The starting design was a nanobody modelled against GlcG, a protein from Pseudomonadota, and it sat on its target almost entirely through the CDR3 loop.

Target sequence: MLTLEDAQRISLAARNAAAENNWNVVIAVVDDGGHLVSLERMDGTQKGSVRIAEQKARTAIMFKRPTKAFEEAVLQGRPVFMTMPDVICLEGGVPLIRDGVYVGAIGVSGVKSSEDGIVAAQGAAALGA

Starting nanobody: QVQLVESGGGSVQAGGSLRLSCAASGQTSRIKVMGWFRQAPGKEREGVAALRISKGKTYYADSVKGRFTVSLDNAKNTVYLQMNSLKPEDTALYYCAAALAAYIPNLDSGYMDYWGQGTQVTVSA

A model of the two together, with the target as the first chain:
Amino acid sequence: MLTLEDAQRISLAARNAAAENNWNVVIAVVDDGGHLVSLERMDGTQKGSVRIAEQKARTAIMFKRPTKAFEEAVLQGRPVFMTMPDVICLEGGVPLIRDGVYVGAIGVSGVKSSEDGIVAAQGAAALGA
Amino acid sequence: QVQLVESGGGSVQAGGSLRLSCAASGQTSRIKVMGWFRQAPGKEREGVAALRISKGKTYYADSVKGRFTVSLDNAKNTVYLQMNSLKPEDTALYYCAAALAAYIPNLDSGYMDYWGQGTQVTVSA
């Protein structure tokens, strides 16, 4: 089960990765039901990223895959995925997997979607720390 | 920022071997994972093998365990995939990929940050 302490460690790693690149982002961590455990917005981040970061995390855990998979599907000629309710087809959300179990997800928004993805994966790597 | 160039693809008879190479250039000091993915026509891209740079730990898809070996020449920033006992189902476009985070659960391509352009491997019956 993903704890608040887990989410804080993950969020700190993600925030540090963003800060090293001079990126300002919103970082959302959700549990295995897609419910918010923590959300933080770095100063200077565009406000639209708040809901987007949470939706990236939710999409990643509800479909048990990085949100990049949906972005790639759209770019490869399957735009119908953009009509799915409650799905964000933008890179920046990845599942949190511990001992083979999906325990939650992290979602990041605030810079280019590929940069959001870099931050998200570096946050996720802290799950096992 | 990171460029990946694959080589070594080609055609081979079933039971044969091939060795793929992937040379990394640019800002390579921050790479934590390098790996190989493949995509056959009409199928989704799947993880084949990956290696964590700092500790040398390797990961393999079940379908290739015992037949494929991933390795690294750190001095050349080059990762290799030795493919032995090749089968027709190994036919695919093989991609090299690199990640800035030391985290690649289920060999999922969605955790990779940089990609090569691919090299074709064809295994005839």

Residues are numbered sequentially along each chain, not by an antibody scheme. The binder's CDR3 lay across target helix residues Ile118 to Ala125, strand residues Val94 to Tyr102, and the region around Pro66 and Lys68. From CDR1, binder Arg30 formed a salt bridge with target Glu20. All structures and binding outcomes described here came from computation rather than experiment. Each round mutated the binder's CDR3 in the best design so far, termed the parent.

The first round introduced p.Asn106Met, and predicted engagement with the target faded sharply. Asn106 had donated or accepted a hydrogen bond at target Tyr102, whereas the methionine variant could not be placed reliably. A longer, nonpolar side chain may have suited this position poorly.

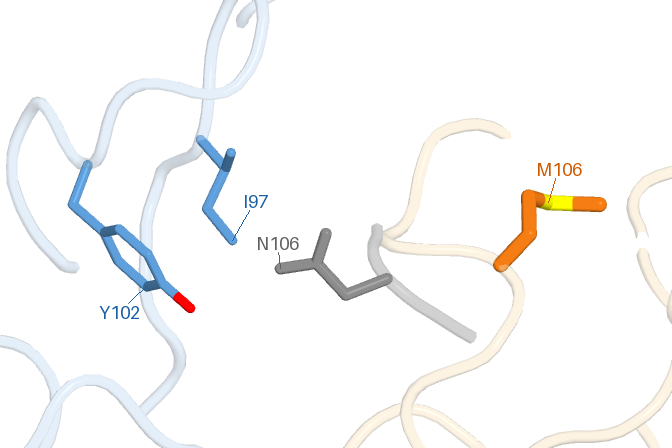
The p.Asn106Met variant laid onto the parent's pose near target Ile97 and Tyr102, with the old side chain gray, the new one orange and target residues blue. These views use one predicted model apiece and draw its polar contacts as dashes; a bond that most other predictions lack is treated as absent in the text.

Round two flagged p.Asp113His as a predicted affinity gain. Asp113 had rested against target Ile118 with its negative charge close to that of Glu91. Histidine kept the Ile118 contact without the like-charge pairing, which plausibly contributed. Elsewhere, binder Leu100 gained a backbone hydrogen bond to target Gln122, and binder Tyr103 replaced Tyr111 in bonding to the backbone of target Pro95. This variant became the parent.

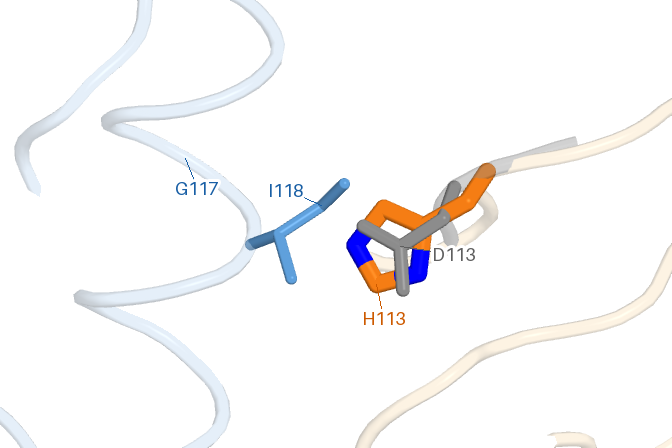
The p.Asp113His mutation beside target Gly117 and Ile118.

For p.Leu100Gly, the computed binding outlook was strongly negative. The backbone hydrogen bond to target Gln122 survived, but the leucine's contact with Ile118 disappeared. That hydrophobic contact probably mattered, and glycine may also have loosened the loop.

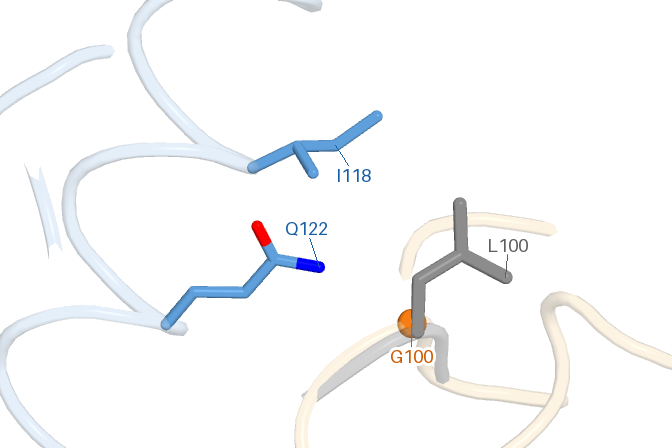
The p.Leu100Gly mutation with target Ile118 and Gln122.

With p.Gly110Tyr, modelled engagement intensified. Glycine had only grazed target Pro66 and Lys68, while tyrosine lay against both and reached Ala69 and Glu72. Binder Tyr103 also gained contact with target Val94, although binder Asp108 left Pro66. A side chain here apparently covered surface that had gone unused, and the mutation was carried forward alongside His113.

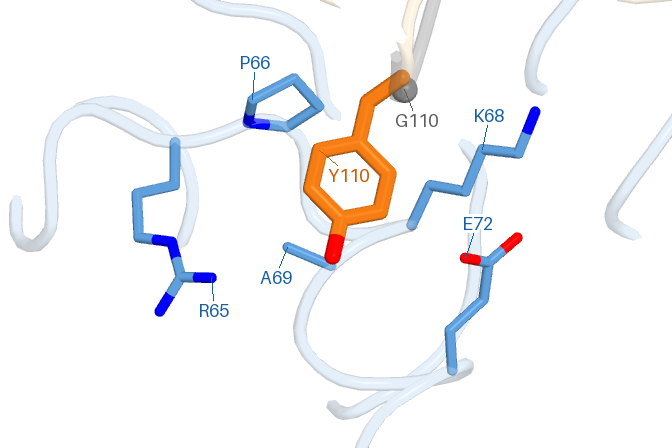
The p.Gly110Tyr mutation among target Arg65, Pro66, Lys68, Ala69 and Glu72.

Round five flagged p.Tyr111Arg as a large predicted loss of affinity. Tyr111 had nestled against target Pro66 and Val94, and with arginine no dependable binding arrangement emerged. A flexible, charged side chain was presumably a poor substitute for a ring on this nonpolar patch.

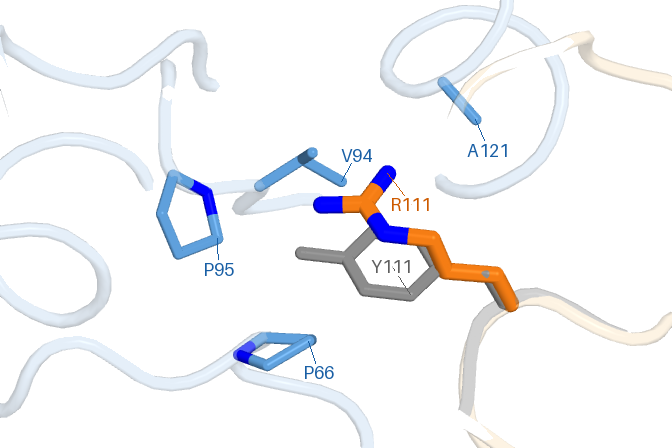
The p.Tyr111Arg variant laid onto the parent's pose, with target Pro66, Val94, Pro95 and Ala121.

The predicted outlook for p.Tyr110Ile was neutral. Isoleucine retained target Pro66, Lys68 and Ala69 and made a backbone hydrogen bond to Lys68, but missed Glu72, while binder Tyr111 lost touch with target Val94. An aromatic ring therefore seemed dispensable here. The parent kept its tyrosine.

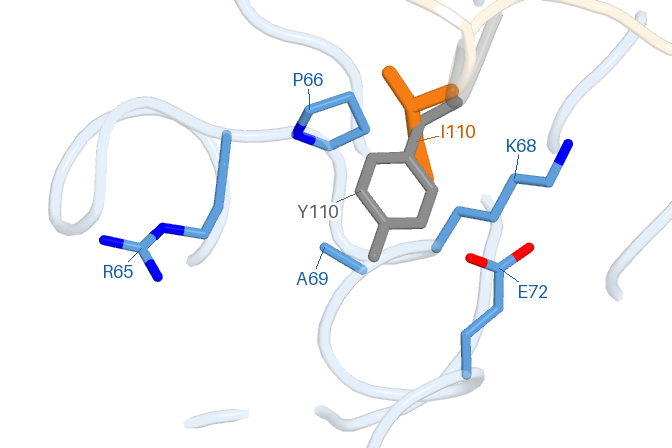
The p.Tyr110Ile mutation facing target Pro66, Lys68, Ala69 and Glu72.

Under p.Tyr103Phe, expected engagement weakened. Tyrosine had contacted target Val94, Ala124 and Ala125 and hydrogen-bonded to the backbone of Pro95 and Ile97. Phenylalanine lay against Ile97 and the alanines, but lost Val94 and the hydrogen bonds. Since the residues differ only by a hydroxyl, that group probably anchored the ring to the target strand.

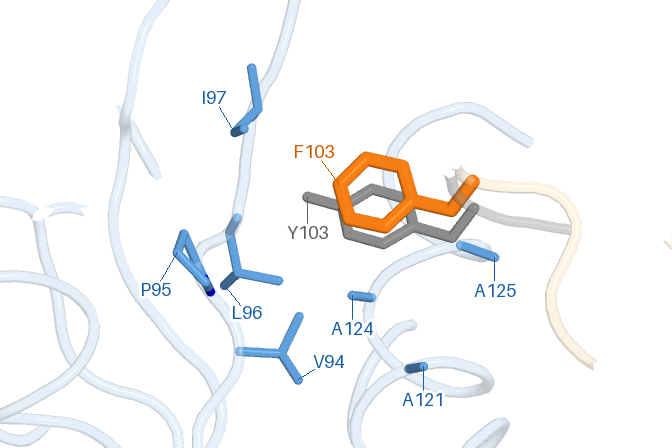
The p.Tyr103Phe mutation with target Val94, Pro95, Ile97, Ala124 and Ala125.

Round eight tested p.Asn106Thr, which was predicted to leave affinity about unchanged. In this parent, Asn106 merely brushed target Ile97 and Tyr102, and threonine made no lasting contact. Binder Tyr111 again lost target Val94. A small polar residue evidently sufficed without gripping the target, so the earlier methionine result was unlikely to reflect a lost hydrogen bond alone. Asparagine was retained.

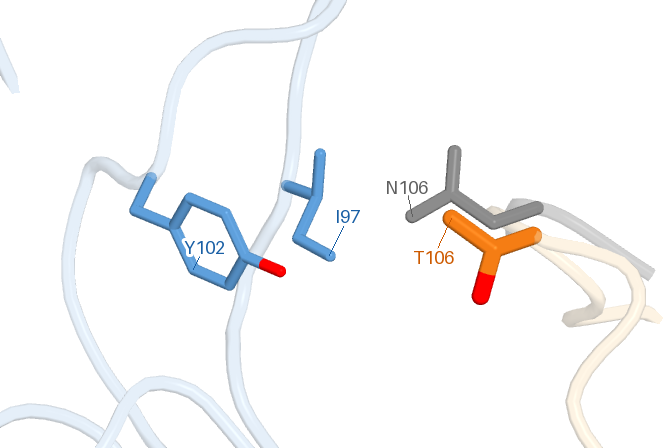
The p.Asn106Thr mutation near target Ile97 and Tyr102.

The modelled binding outlook for p.Pro105Phe was much poorer. Proline had sat against target Ile97, and the phenylalanine variant had no trustworthy placement. Proline restricts the backbone, so the mutation may have disturbed the loop's shape as well as adding bulk.

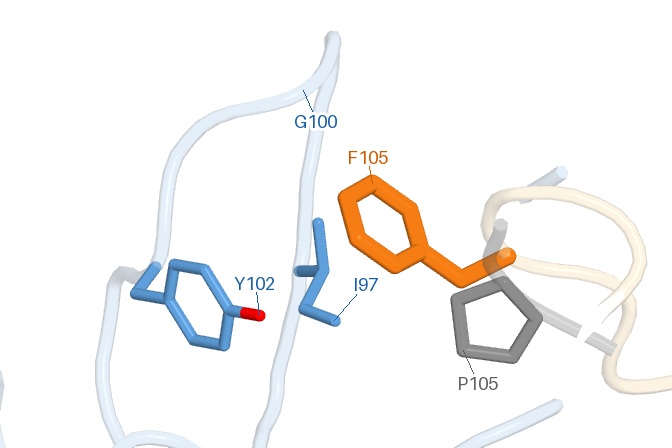
The p.Pro105Phe mutation with target Ile97, Gly100 and Tyr102.

With p.Ala101Tyr, predicted engagement declined. Alanine had fitted against target Ala121 and Gln122. Tyrosine instead touched Lys68, Gly117, Ile118 and Ala121 and hydrogen-bonded to Glu91. Its neighbours changed too: binder His113 met target Lys68, Tyr110 traded Lys68 and Glu72 for Arg65, and Leu100 lost its bond to Gln122. The new contacts apparently failed to repay this rearrangement.

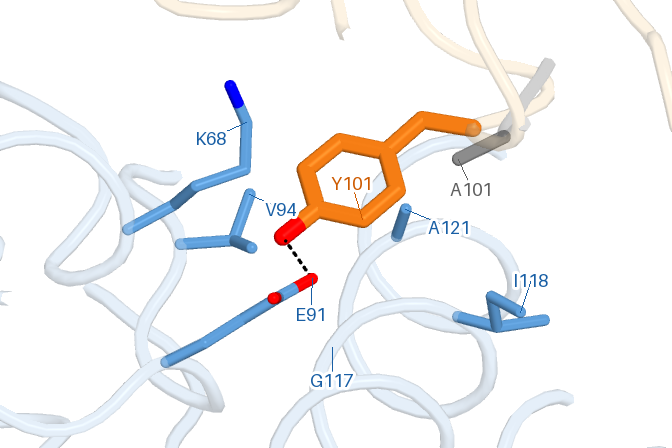
The p.Ala101Tyr mutation, with the parent laid onto the new pose, among target Lys68, Glu91, Gly117, Ile118 and Ala121.

Round eleven flagged p.His113Ile as a steep drop in computed affinity. Histidine had leaned on target Ile118, but the isoleucine variant yielded no credible complex. Like histidine, isoleucine avoided a negative charge, so that alone was insufficient. Histidine's flat, polar ring may have fitted better than a branched hydrocarbon.

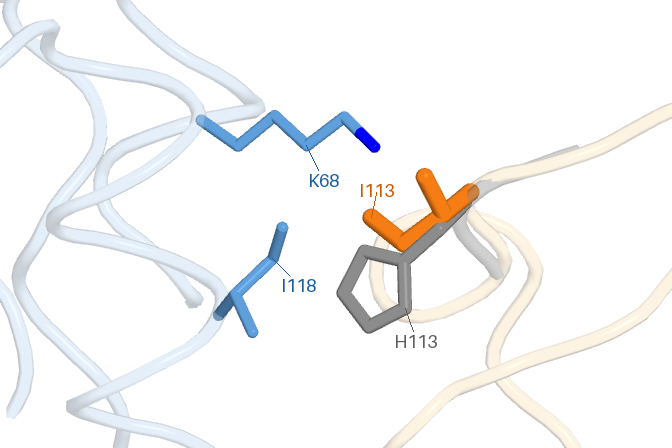
The p.His113Ile variant laid onto the parent's pose near target Lys68 and Ile118.

For p.Tyr110His, the expected outlook was essentially level. Histidine preserved contact with target Pro66, Lys68 and Ala69, made a backbone hydrogen bond to Lys68, and met Glu72 through a hydrogen bond. Together with the isoleucine result, this suggested that covering the surface mattered more than the exact chemistry. Tyrosine stayed.

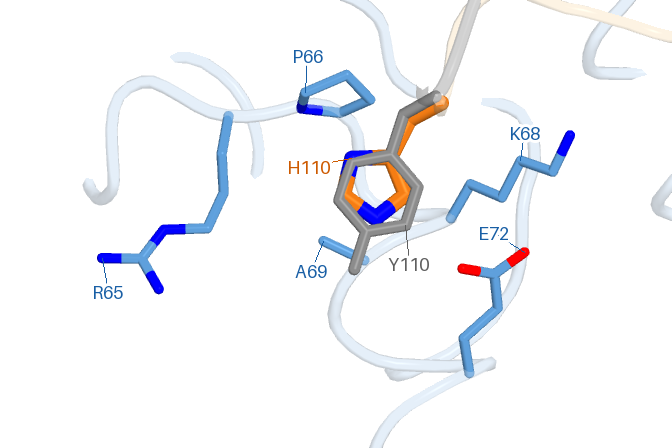
The p.Tyr110His mutation beside target Pro66, Lys68, Ala69 and Glu72.

After p.Ala101Asn, modelled engagement fell substantially. Asparagine touched target Ile118 and Ala121 and hydrogen-bonded to the Ile118 backbone, but gave up alanine's contact with Gln122. Both replacements suggested a preference for a small residue against this helix, although the contacts did not explain why asparagine fared worse than the bulkier tyrosine.

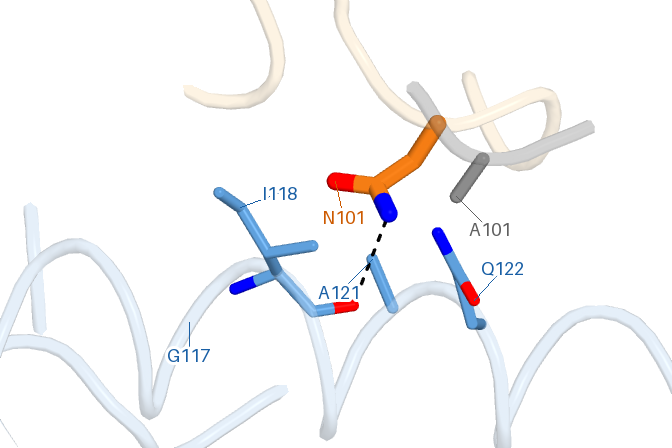
The p.Ala101Asn mutation with target Gly117, Ile118, Ala121 and Gln122.

Round fourteen flagged p.Met112Gln as a predicted loss of affinity. Methionine and glutamine made the same backbone hydrogen bond to target Lys68, leaving the result unexplained by contacts. Methionine may have helped support the loop itself.

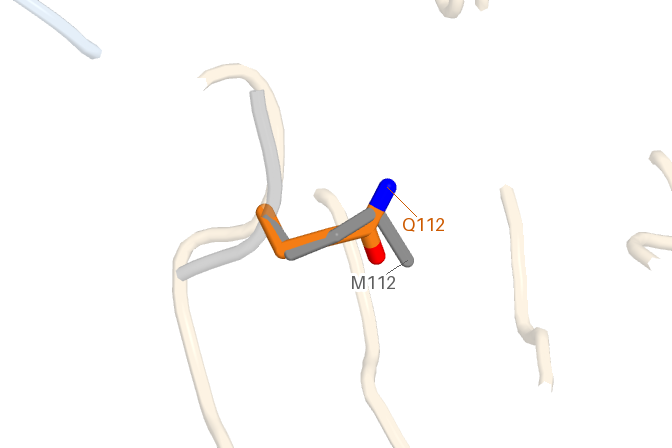
The p.Met112Gln mutation, with no target residue close enough to be drawn.

The computed outlook for p.Asn106Ile was strongly unfavorable. Asparagine had only skimmed target Ile97 and Tyr102, yet with isoleucine the binder could not be positioned with any certainty. Methionine had behaved similarly and threonine had been tolerated, pointing to a dislike of larger hydrophobic residues, perhaps through their effect on loop conformation.

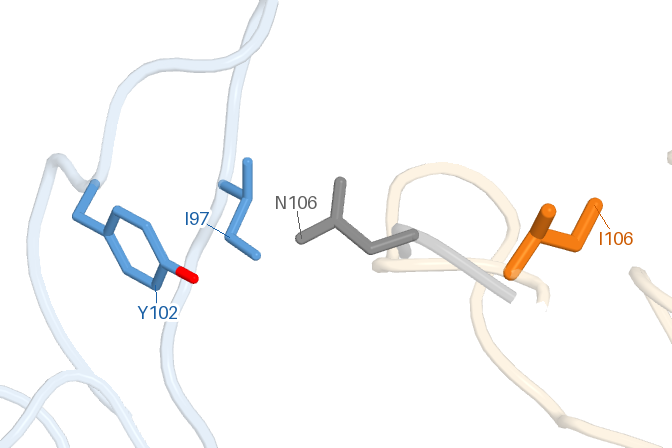
The p.Asn106Ile variant laid onto the parent's pose near target Ile97 and Tyr102.

The best design overall combined p.Asp113His and p.Gly110Tyr. Its interface was modelled with confidence, and it was predicted to bind far better than the starting nanobody. Outside CDR3, binder Arg30 now hydrogen-bonded to target Asn21.

Final nanobody: QVQLVESGGGSVQAGGSLRLSCAASGQTSRIKVMGWFRQAPGKEREGVAALRISKGKTYYADSVKGRFTVSLDNAKNTVYLQMNSLKPEDTALYYCAAALAAYIPNLDSYYMHYWGQGTQVTVSA

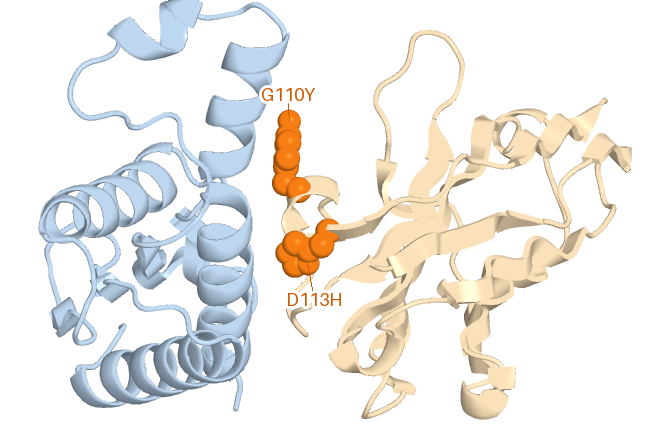
The whole final complex, with the target pale blue, the binder pale orange and the side chains that differ from the start as orange spheres.

Taken together, the predictions favored a CDR3 that covered nonpolar target surface while bonding to exposed backbone. Against the helix bearing target Ile118, they favored a hydrophobic leucine at binder position 100, a small alanine at 101, and histidine at 113 over aspartate or isoleucine. Along the target strand, they favored Tyr103 with its hydroxyl and Pro105 against Ile97. Near target Pro66, they favored Tyr111 and a substantial side chain at 110, where tyrosine, isoleucine and histidine served about equally. Binder position 106 was best left small and polar, and 112 as methionine. The changes to avoid were stripping the side chain from 100, enlarging 101, replacing the proline at 105 with a bulky ring, placing larger hydrophobic residues at 106, and putting arginine at 111.